The target is amino-acid acetyltransferase from Pseudomonadota.

Target sequence: MKLTTVSNKRRLIIEIGYFSLMKRDNSVIGCAALYPYPDEKTAELGCVVVSPEYRKNGLADILLQHIETQARAQGLTQLFCLTTHTSHWFMERGFAPAALSDLPAKKQAFYNAGRRSKPYVKSLN

Starting binder: EEEVESVTEDLARLSSDFLKSAKKASSSSSSSSSFLKILLKNYREFKKALAELIKLLKKASKYDGGDFDRFIKPLERIEDFVSDALLELLEKVQ

This is the structural model for those sequences.
């Protein structure tokens, strides 16, 4: 009898998205998450996180650059993020305000009116 | 302050390595020690990365006051799933 967990690889990837980890001395000190929507050649940048002890060293920019490289390698032409508090950080890095209609159809269905986060989009070309 | 080189590692690669080794081990009618060693190595690497990622996100949530549960909860489910999958495979092989 085969172990069913082997057949669930696609589900694991879909459910958690794609995390990139930043390690120092064999410990995870940062991460960024990329959730692809291949049919629309775009992806959500879900988070960029650096451990409090390592902030102010440009590590978040390294993570963003890594995510952009990975997105391009997957044939994606666009990233988007939803943020309430960090919009200036993203705009300084080439993201621009966008309309909800610019997001993937599946994401529009989850966004719902009443959310305070706003969409920002960056072209990868 | 001393600059520290960091290494970037993709969780999808660790997940893929674990799943490939689990598939090889589960599709064999023999409990070859080489397949089990590879499976256990990949399991340890994937589990460690998941645990450390979860710890990072929990720490960030505490310091920033943000809600990282939408990332943490799915990762905790995957961590449990990976552990359960290994146990089921080891019981079958024995």
């Amino acid at each position: 009898m085969k172990l069913t967990t082997v057949s669930n690889k696609r589900r694991l990837i879909i459910e958690i998205g794609y995390f990139s980890l930043m390690k120092r001395d064999n410990s995870v000190i940062g991460c960024a998450a990329l959730y692809p929507y291949p049919d629309e050649k775009t992806a959500e940048l879900g988070c960029v996180v650096v451990s409090p002890e390592y902030r102010k060293n440009g590590l978040a920019d390294i993570l963003l650059q890594h995510i952009e490289t990975q997105a391009r390698a997957q044939g994606l032409t666009q990233l988007f993020c939803l943020t309430t508090h960090t919009s200036h950080w993203f705009m300084e890095r080439g993201f621009a305000p966008a309309a909800l209609s610019d997001l993937p159809a599946k994401k529009q269905a989850f966004y719902n009116a009443g959310r305070r986060s706003k969409p920002y989009v960056k072209s990868l070309n | 302050e001393e600059e520290v080189e960091s290494v970037t590692e993709d969780l999808a690669r660790l997940s893929s390595d674990f799943l490939k080794s689990a598939k090889k081990a589960s599709s064999s009618s023999s409990s070859s020690s080489s397949f089990l060693k590879i499976l256990l190595k990949n399991y340890r690497e994937f589990k460690k990365a998941l645990a450390e990622l979860i710890k990072l996100l929990k720490k960030a949530s505490k310091y920033d006051g943000g809600d990282f549960d939408r990332f943490i909860k799915p990762l905790e489910r995957i961590e449990d799933f990976v552990s359960d999958a290994l146990l089921e495979l080891l019981e079958k092989v024995q």

All structures and binding changes below are a model's predictions for each mutant, not measurements.

## Mutant 1: L19T/Y63F

L19T/Y63F leaves predicted affinity about level with the starting design, which remains the parent. In binder helix 1, Leu19 rests against target Lys9 and Leu12, while the smaller Thr19 makes no lasting contact. In helix 2, Phe63 meets target Pro52 just as Tyr63 does, suggesting that the hydroxyl is dispensable.

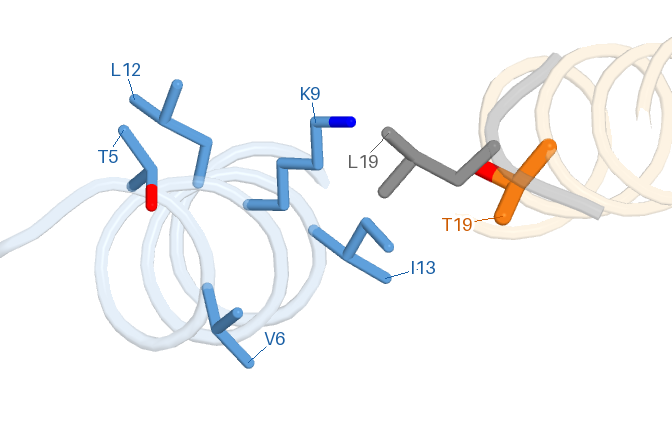
L19T near target Lys9, Leu12 and Ile13, with the old side chain gray, the new one orange and target residues blue. The close-ups each come from a single predicted structure, whose polar contacts are dashed; the description keeps to bonds found in a majority of the models.

## Mutant 2: D64I/L75E

D64I/L75E is expected to be a far weaker binder and is dropped. The pose shifts, and position 64 in helix 2 trades its salt bridge with target Arg55 for contacts with Val48, Val50, Thr86 and Trp89. In helix 3, Glu75 loses the leucine's packing against target Ile16 and Phe19. A carboxylate probably suits that nonpolar patch poorly, though either mutation could be responsible.

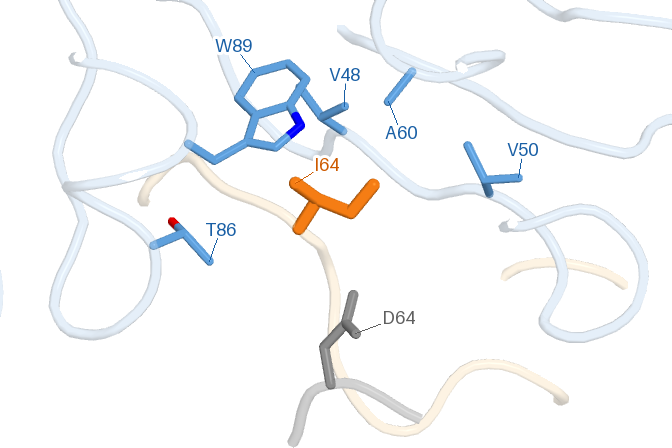
D64I near target Val48, Val50, Thr86 and Trp89, with the old binder laid onto the new pose.

## Mutant 3: A60P/Y63K

A60P/Y63K is predicted to weaken binding, so the parent stays. Binder position 60 only grazes the target as either residue, while Lys63 leaves target Pro52 for Arg55 in a shifted pose. Proline may distort helix 2, and lysine beside arginine brings like charges together, but the two effects cannot be separated.

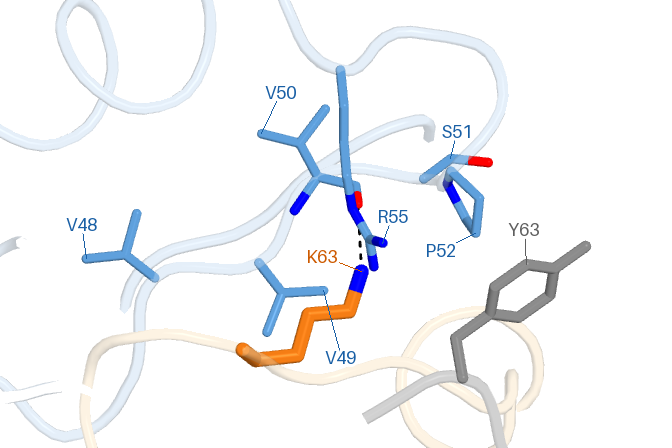
Y63K near target Pro52 and Arg55, with the old binder laid onto the new pose.

## Mutant 4: L57F/I78L

With L57F/I78L, predicted affinity is lower, and neither mutation is kept. Phe57 in helix 2 presses against target Phe19, Cys31 and Val49, which Leu57 only brushes. Leu78 in helix 3 adds target Ile13 to Leu12 and Ile16. Meanwhile, binder Phe71 loses target Phe19, and binder Arg70 loses its salt bridge to Glu44. The added packing may come at its neighbors' expense.

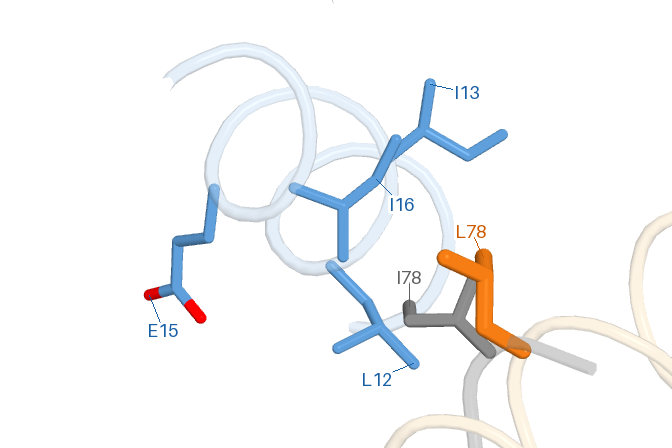
I78L beside target Leu12, Ile13 and Ile16.

## Mutant 5: L19A/L89Y

L19A/L89Y is expected to bind about as well as the parent, which is retained. Binder Ala19 gives up target Lys9 and Leu12, and position 89 in helix 3 has no stable contact before or after. As with threonine, the packing of Leu19 appears expendable in this pose.

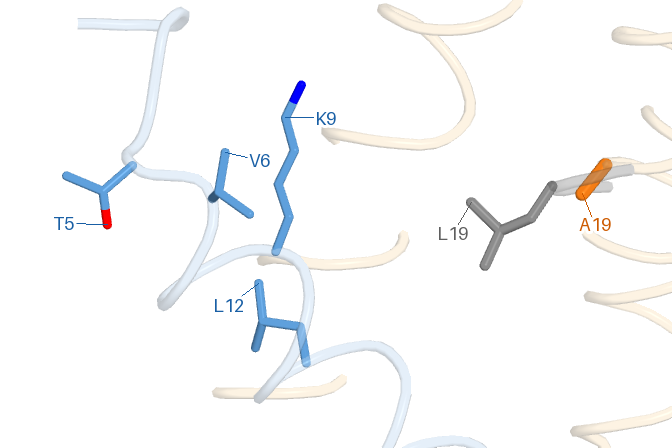
L19A near target Lys9 and Leu12.

## Mutant 6: L75F/K92V

L75F/K92V is predicted to destabilize the complex greatly and is discarded. Binder Phe75 still meets target Ile16 and Phe19, and position 92, further along helix 3, stays off the interface. However, the pose shifts, breaking backbone hydrogen bonds from binder Glu9 and Leu11 to target Leu21 and Phe19. The bulkier ring is the likelier cause.

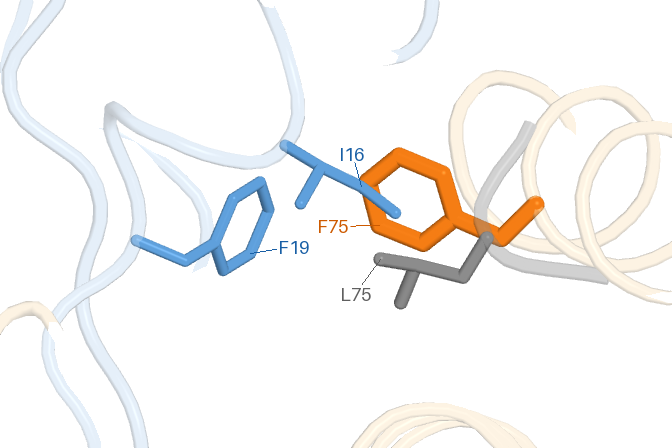
L75F beside target Ile16 and Phe19.

## Mutant 7: V4E/F81E

For V4E/F81E, predicted affinity is essentially unchanged, and the parent stands. Val4, in a binder loop, only skims target Arg24, and Glu4 finds no steady partner. In helix 3, Glu81 gives up the ring's contacts with target Asn8 and Leu12, which therefore seem to contribute little.

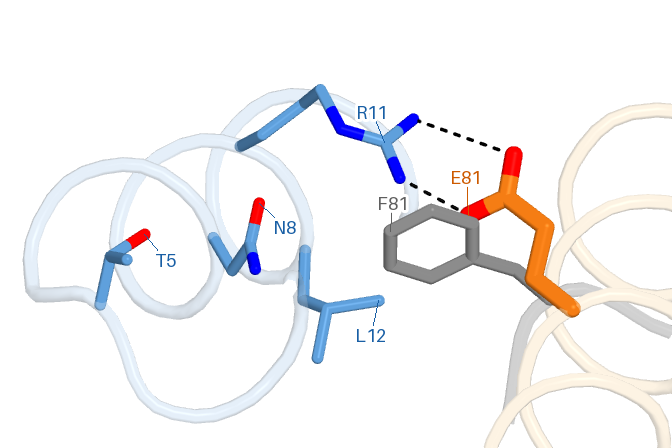
F81E near target Asn8, Arg11 and Leu12.

## Mutant 8: S15L/S16K

S15L/S16K is predicted to strengthen binding and becomes the parent. Both serines in helix 1 hardly reach the target, whereas Leu15 nestles against target Leu12, Ile13 and Ile16, and Lys16 lies on Ile13. Covering this nonpolar helix face plausibly explains the gain, though neither mutation is tested alone.

The pose also shifts. Binder Ser6 now pairs with the backbone of target Lys23, previously the partner of Val7, and binder Glu5 and Val7 reach target Leu59 and Leu63. Binder Glu9 and Leu11 lose the same backbone bonds as in mutant 6, so that loss need not be costly.

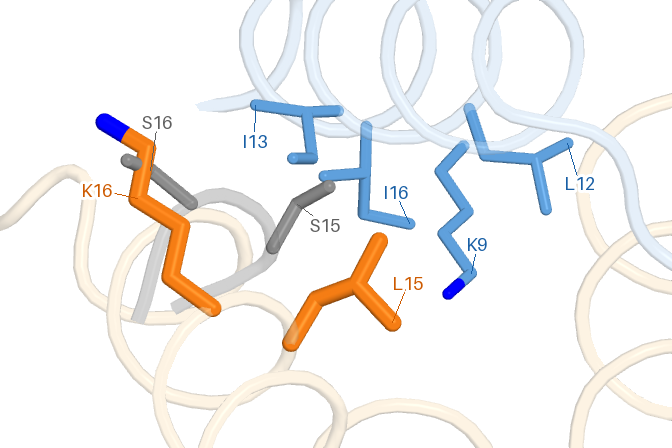
S15L/S16K beside target Leu12, Ile13 and Ile16.

## Mutant 9: S6D/K59R

S6D/K59R is expected to be a weaker binder than the new parent and is set aside. In the binder strand, Asp6 loses the backbone hydrogen bond to target Lys23. In helix 2, Arg59 preserves the lysine's contact with target Pro52 and salt bridge to Glu53. This points toward aspartate, generally a poor strand former.

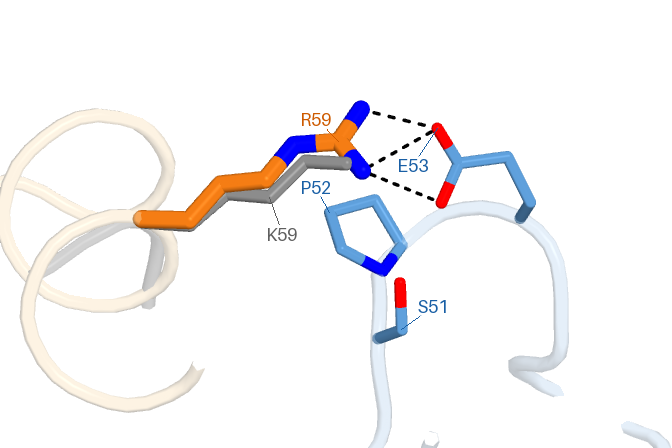
K59R near target Ser51, Pro52 and Glu53.

## Mutant 10: T8S/A49F

With T8S/A49F, predicted affinity is higher, and both mutations join the parent. Binder Ser8 keeps the threonine's backbone hydrogen bond to target Leu21. In helix 2, Ala49 scarcely reaches target Val28, while Phe49 lies against Lys23 and Asn26. A ring can cover the aliphatic part of a lysine, which may account for the gain, although a contribution from Ser8 remains possible.

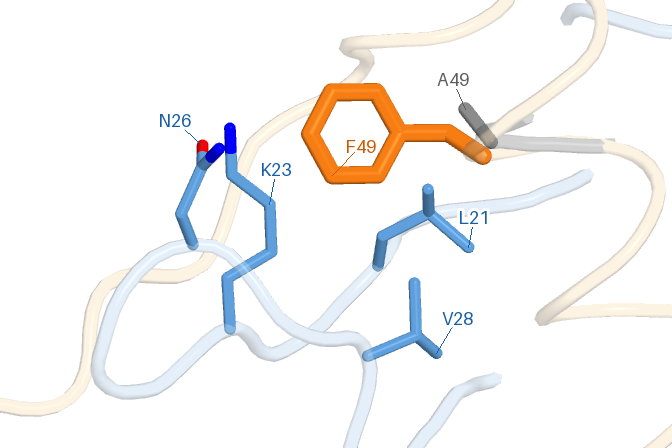
A49F among target Leu21, Lys23, Asn26 and Val28.

## Mutant 11: E5Y/V7F

E5Y/V7F is predicted to destabilize the complex and is not kept. Binder Glu5 touches target Met22 and Leu59 and forms a salt bridge with Arg24, while binder Val7 fits against Met22, Leu63 and His66. Both aromatic replacements lose these contacts, and binder Glu9 loses its hydrogen bonds to target Ser20 and His66. The rings may be too large for this segment to seat properly.

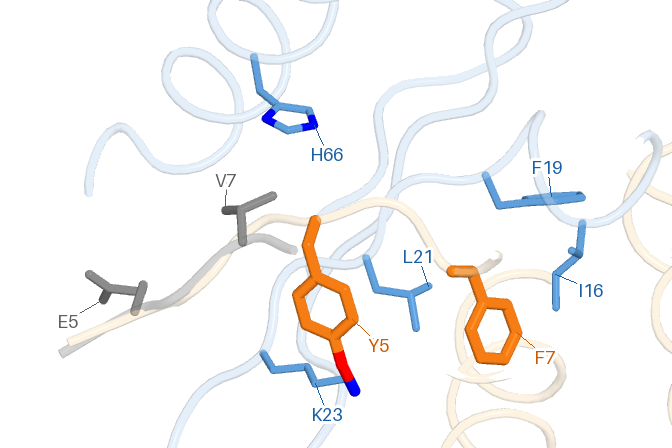
E5Y/V7F with target Leu21, Lys23 and His66, the old binder laid onto the new pose.

## Mutant 12: L57V/I78M

L57V/I78M gives much lower predicted affinity, so the parent holds. Binder position 57 moves from target Cys31 to Cys47, while Met78 keeps target Leu12 and Ile16. Further away, binder Glu5 loses target Met22, and Glu9 again loses target Ser20 and His66. The modest local changes do not readily explain so large a drop.

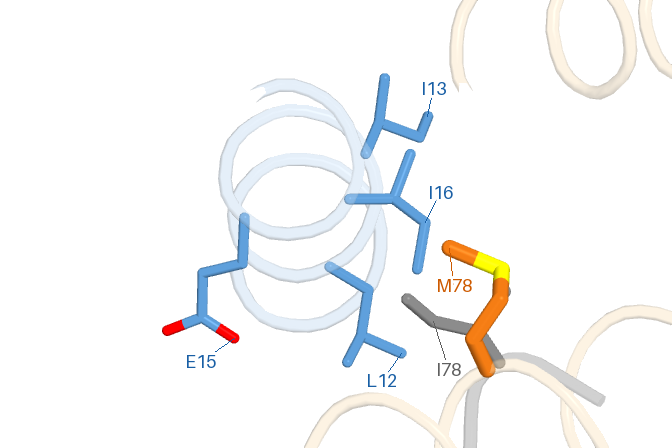
I78M beside target Leu12 and Ile16.

## Mutant 13: E9D/K16L

E9D/K16L is predicted to neither strengthen nor weaken binding appreciably, and is not adopted. In the loop after the binder strand, the shorter Asp9 still hydrogen-bonds to target Ser20, His66 and Gln70. Binder Leu16 only brushes target Ile13, hinting that Leu15 matters more than Lys16 in mutant 8.

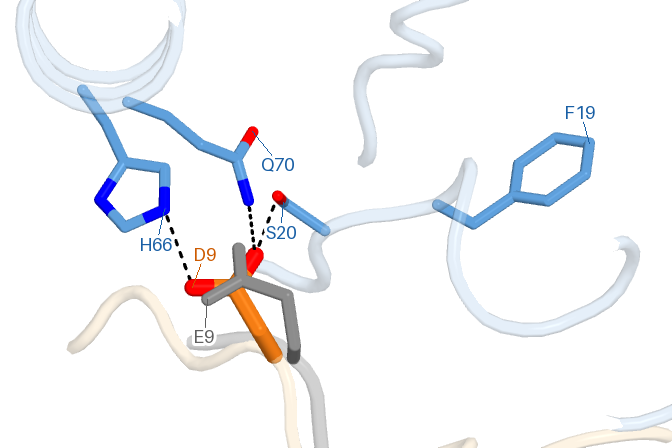
E9D near target Ser20, His66 and Gln70.

## Mutant 14: L56V/F71P

L56V/F71P is expected to be a much weaker binder and is dropped. In helix 2, Val56 keeps target Ile29 and Gly30 and gains Val28, but loses Cys31, Val49 and Ser51. In helix 3, Phe71 spans target Phe19, Tyr35, Gly46 and Cys47, of which Pro71 retains only Phe19. Proline removes a broad aromatic surface and may also disturb the helix.

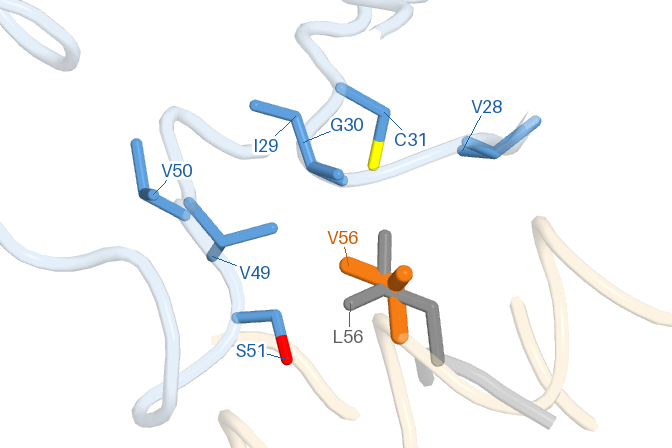
L56V near target Val28, Ile29, Gly30 and Cys31.

## Mutant 15: L53A/L56V

Predicted affinity for L53A/L56V is about the same, leaving the parent in place. Ala53 in helix 2 gives up the leucine's packing with target Phe19, Leu21 and Cys31, though new contacts from binder Phe18 and Arg70 may compensate. Binder Val56 sits as in mutant 14, which implicates F71P in that mutant's decline.

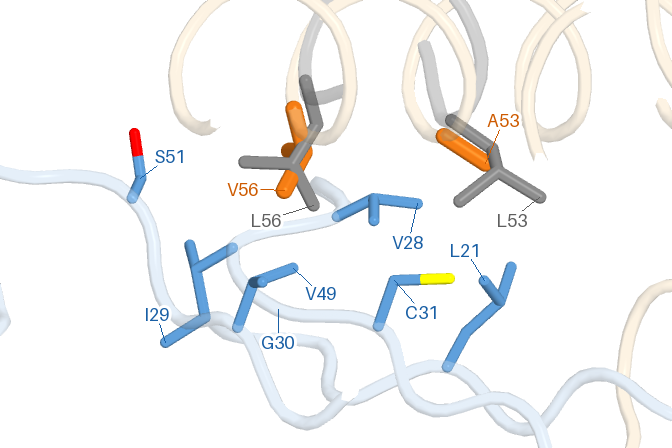
L53A/L56V near target Leu21, Val28, Ile29 and Cys31.

## Mutant 16: L56I/D64E

L56I/D64E is predicted to leave the complex about as stable, and the parent carries on. Binder Ile56 maintains nonpolar contact through target Val28, Ile29 and Val49. Binder Glu64 loses the salt bridge to target Arg55, so losing that bridge is unlikely to explain mutant 2 by itself.

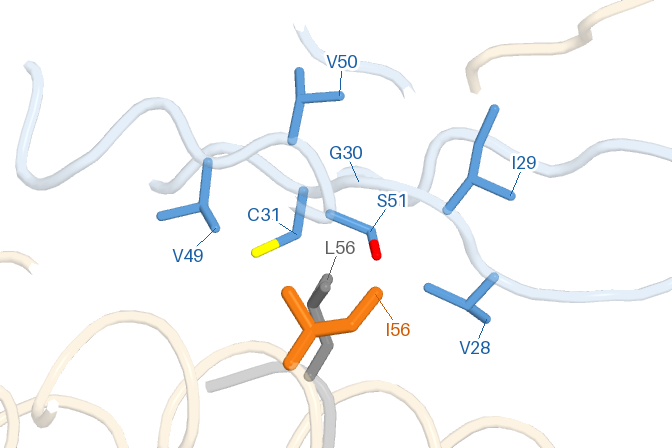
L56I beside target Val28, Ile29 and Val49.

## Mutant 17: L57M/L75F

L57M/L75F is predicted to weaken binding and is discarded. Binder Met57 meets target Phe19 instead of Cys31, and Phe75 extends from target Phe19 to Glu15 and Ile16. Helix 2, however, loses contacts with target Ile29, Pro52 and Arg55. As in mutant 4, reshaped side chains may displace the surrounding interface.

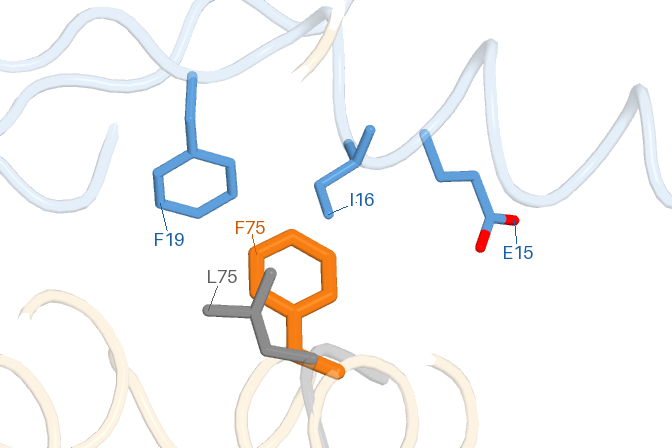
L75F beside target Glu15, Ile16 and Phe19.

## Mutant 18: S8M/K48N

For S8M/K48N, predicted affinity is far lower, and the parent is retained. In the parent, Ser8 pairs with the backbone of target Leu21, and Lys48 in helix 2 hydrogen-bonds to the backbone of target Asn26. Methionine might crowd the strand, or asparagine might fall short, but the mutant cannot be placed reliably enough for contacts to settle this.

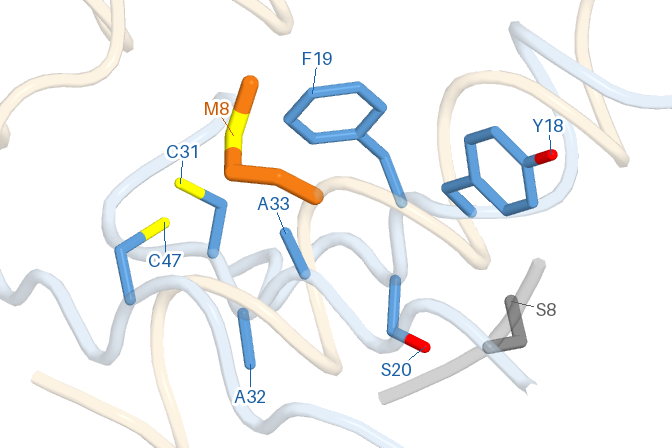
S8M laid onto the parent's pose, near target Phe19, Ser20 and Cys31.

## Final design

The best design is mutant 10, which carries T8S/S15L/S16K/A49F and is expected to be a far stronger binder than the start. Its interface is predicted with confidence.

Final binder: EEEVESVSEDLARLLKDFLKSAKKASSSSSSSSSFLKILLKNYREFKKFLAELIKLLKKASKYDGGDFDRFIKPLERIEDFVSDALLELLEKVQ

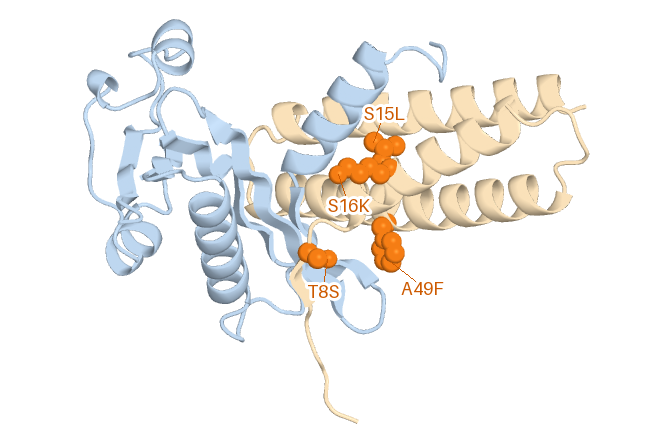
The final complex, with the target pale blue, the binder pale orange and side chains that differ from the start as orange spheres.

## What the target wants

The predictions favor nonpolar cover for target Leu12, Ile13 and Ile16, supplied in part by binder Leu15, and an aromatic ring at binder position 49 against target Lys23 and Asn26. Both arrive in paired mutations, so their individual roles are inferred.

They also favor a binder strand with compact side chains. Binder Ser6 and Ser8 pair with the backbone of target Lys23 and Leu21, with binder Val7 facing Met22, Leu63 and His66. Acids flank the strand: binder Glu5 meets target Arg24, and either glutamate or aspartate at position 9 serves target Ser20, His66 and Gln70.

In the binder helices, the predictions favor keeping aromatic Phe71 and aliphatic Leu57, Leu75 and Ile78. Every mutant altering one has lower predicted affinity, though always alongside another mutation. Binder positions 16, 53 and 56 tolerate the nonpolar replacements tried, and positions 19 and 81 appear permissive in the starting pose.

The changes to avoid, by these predictions, are proline in the contacting helices, charge or extra bulk at binder position 75, aspartate at 6, and large side chains at 5, 7 or 8.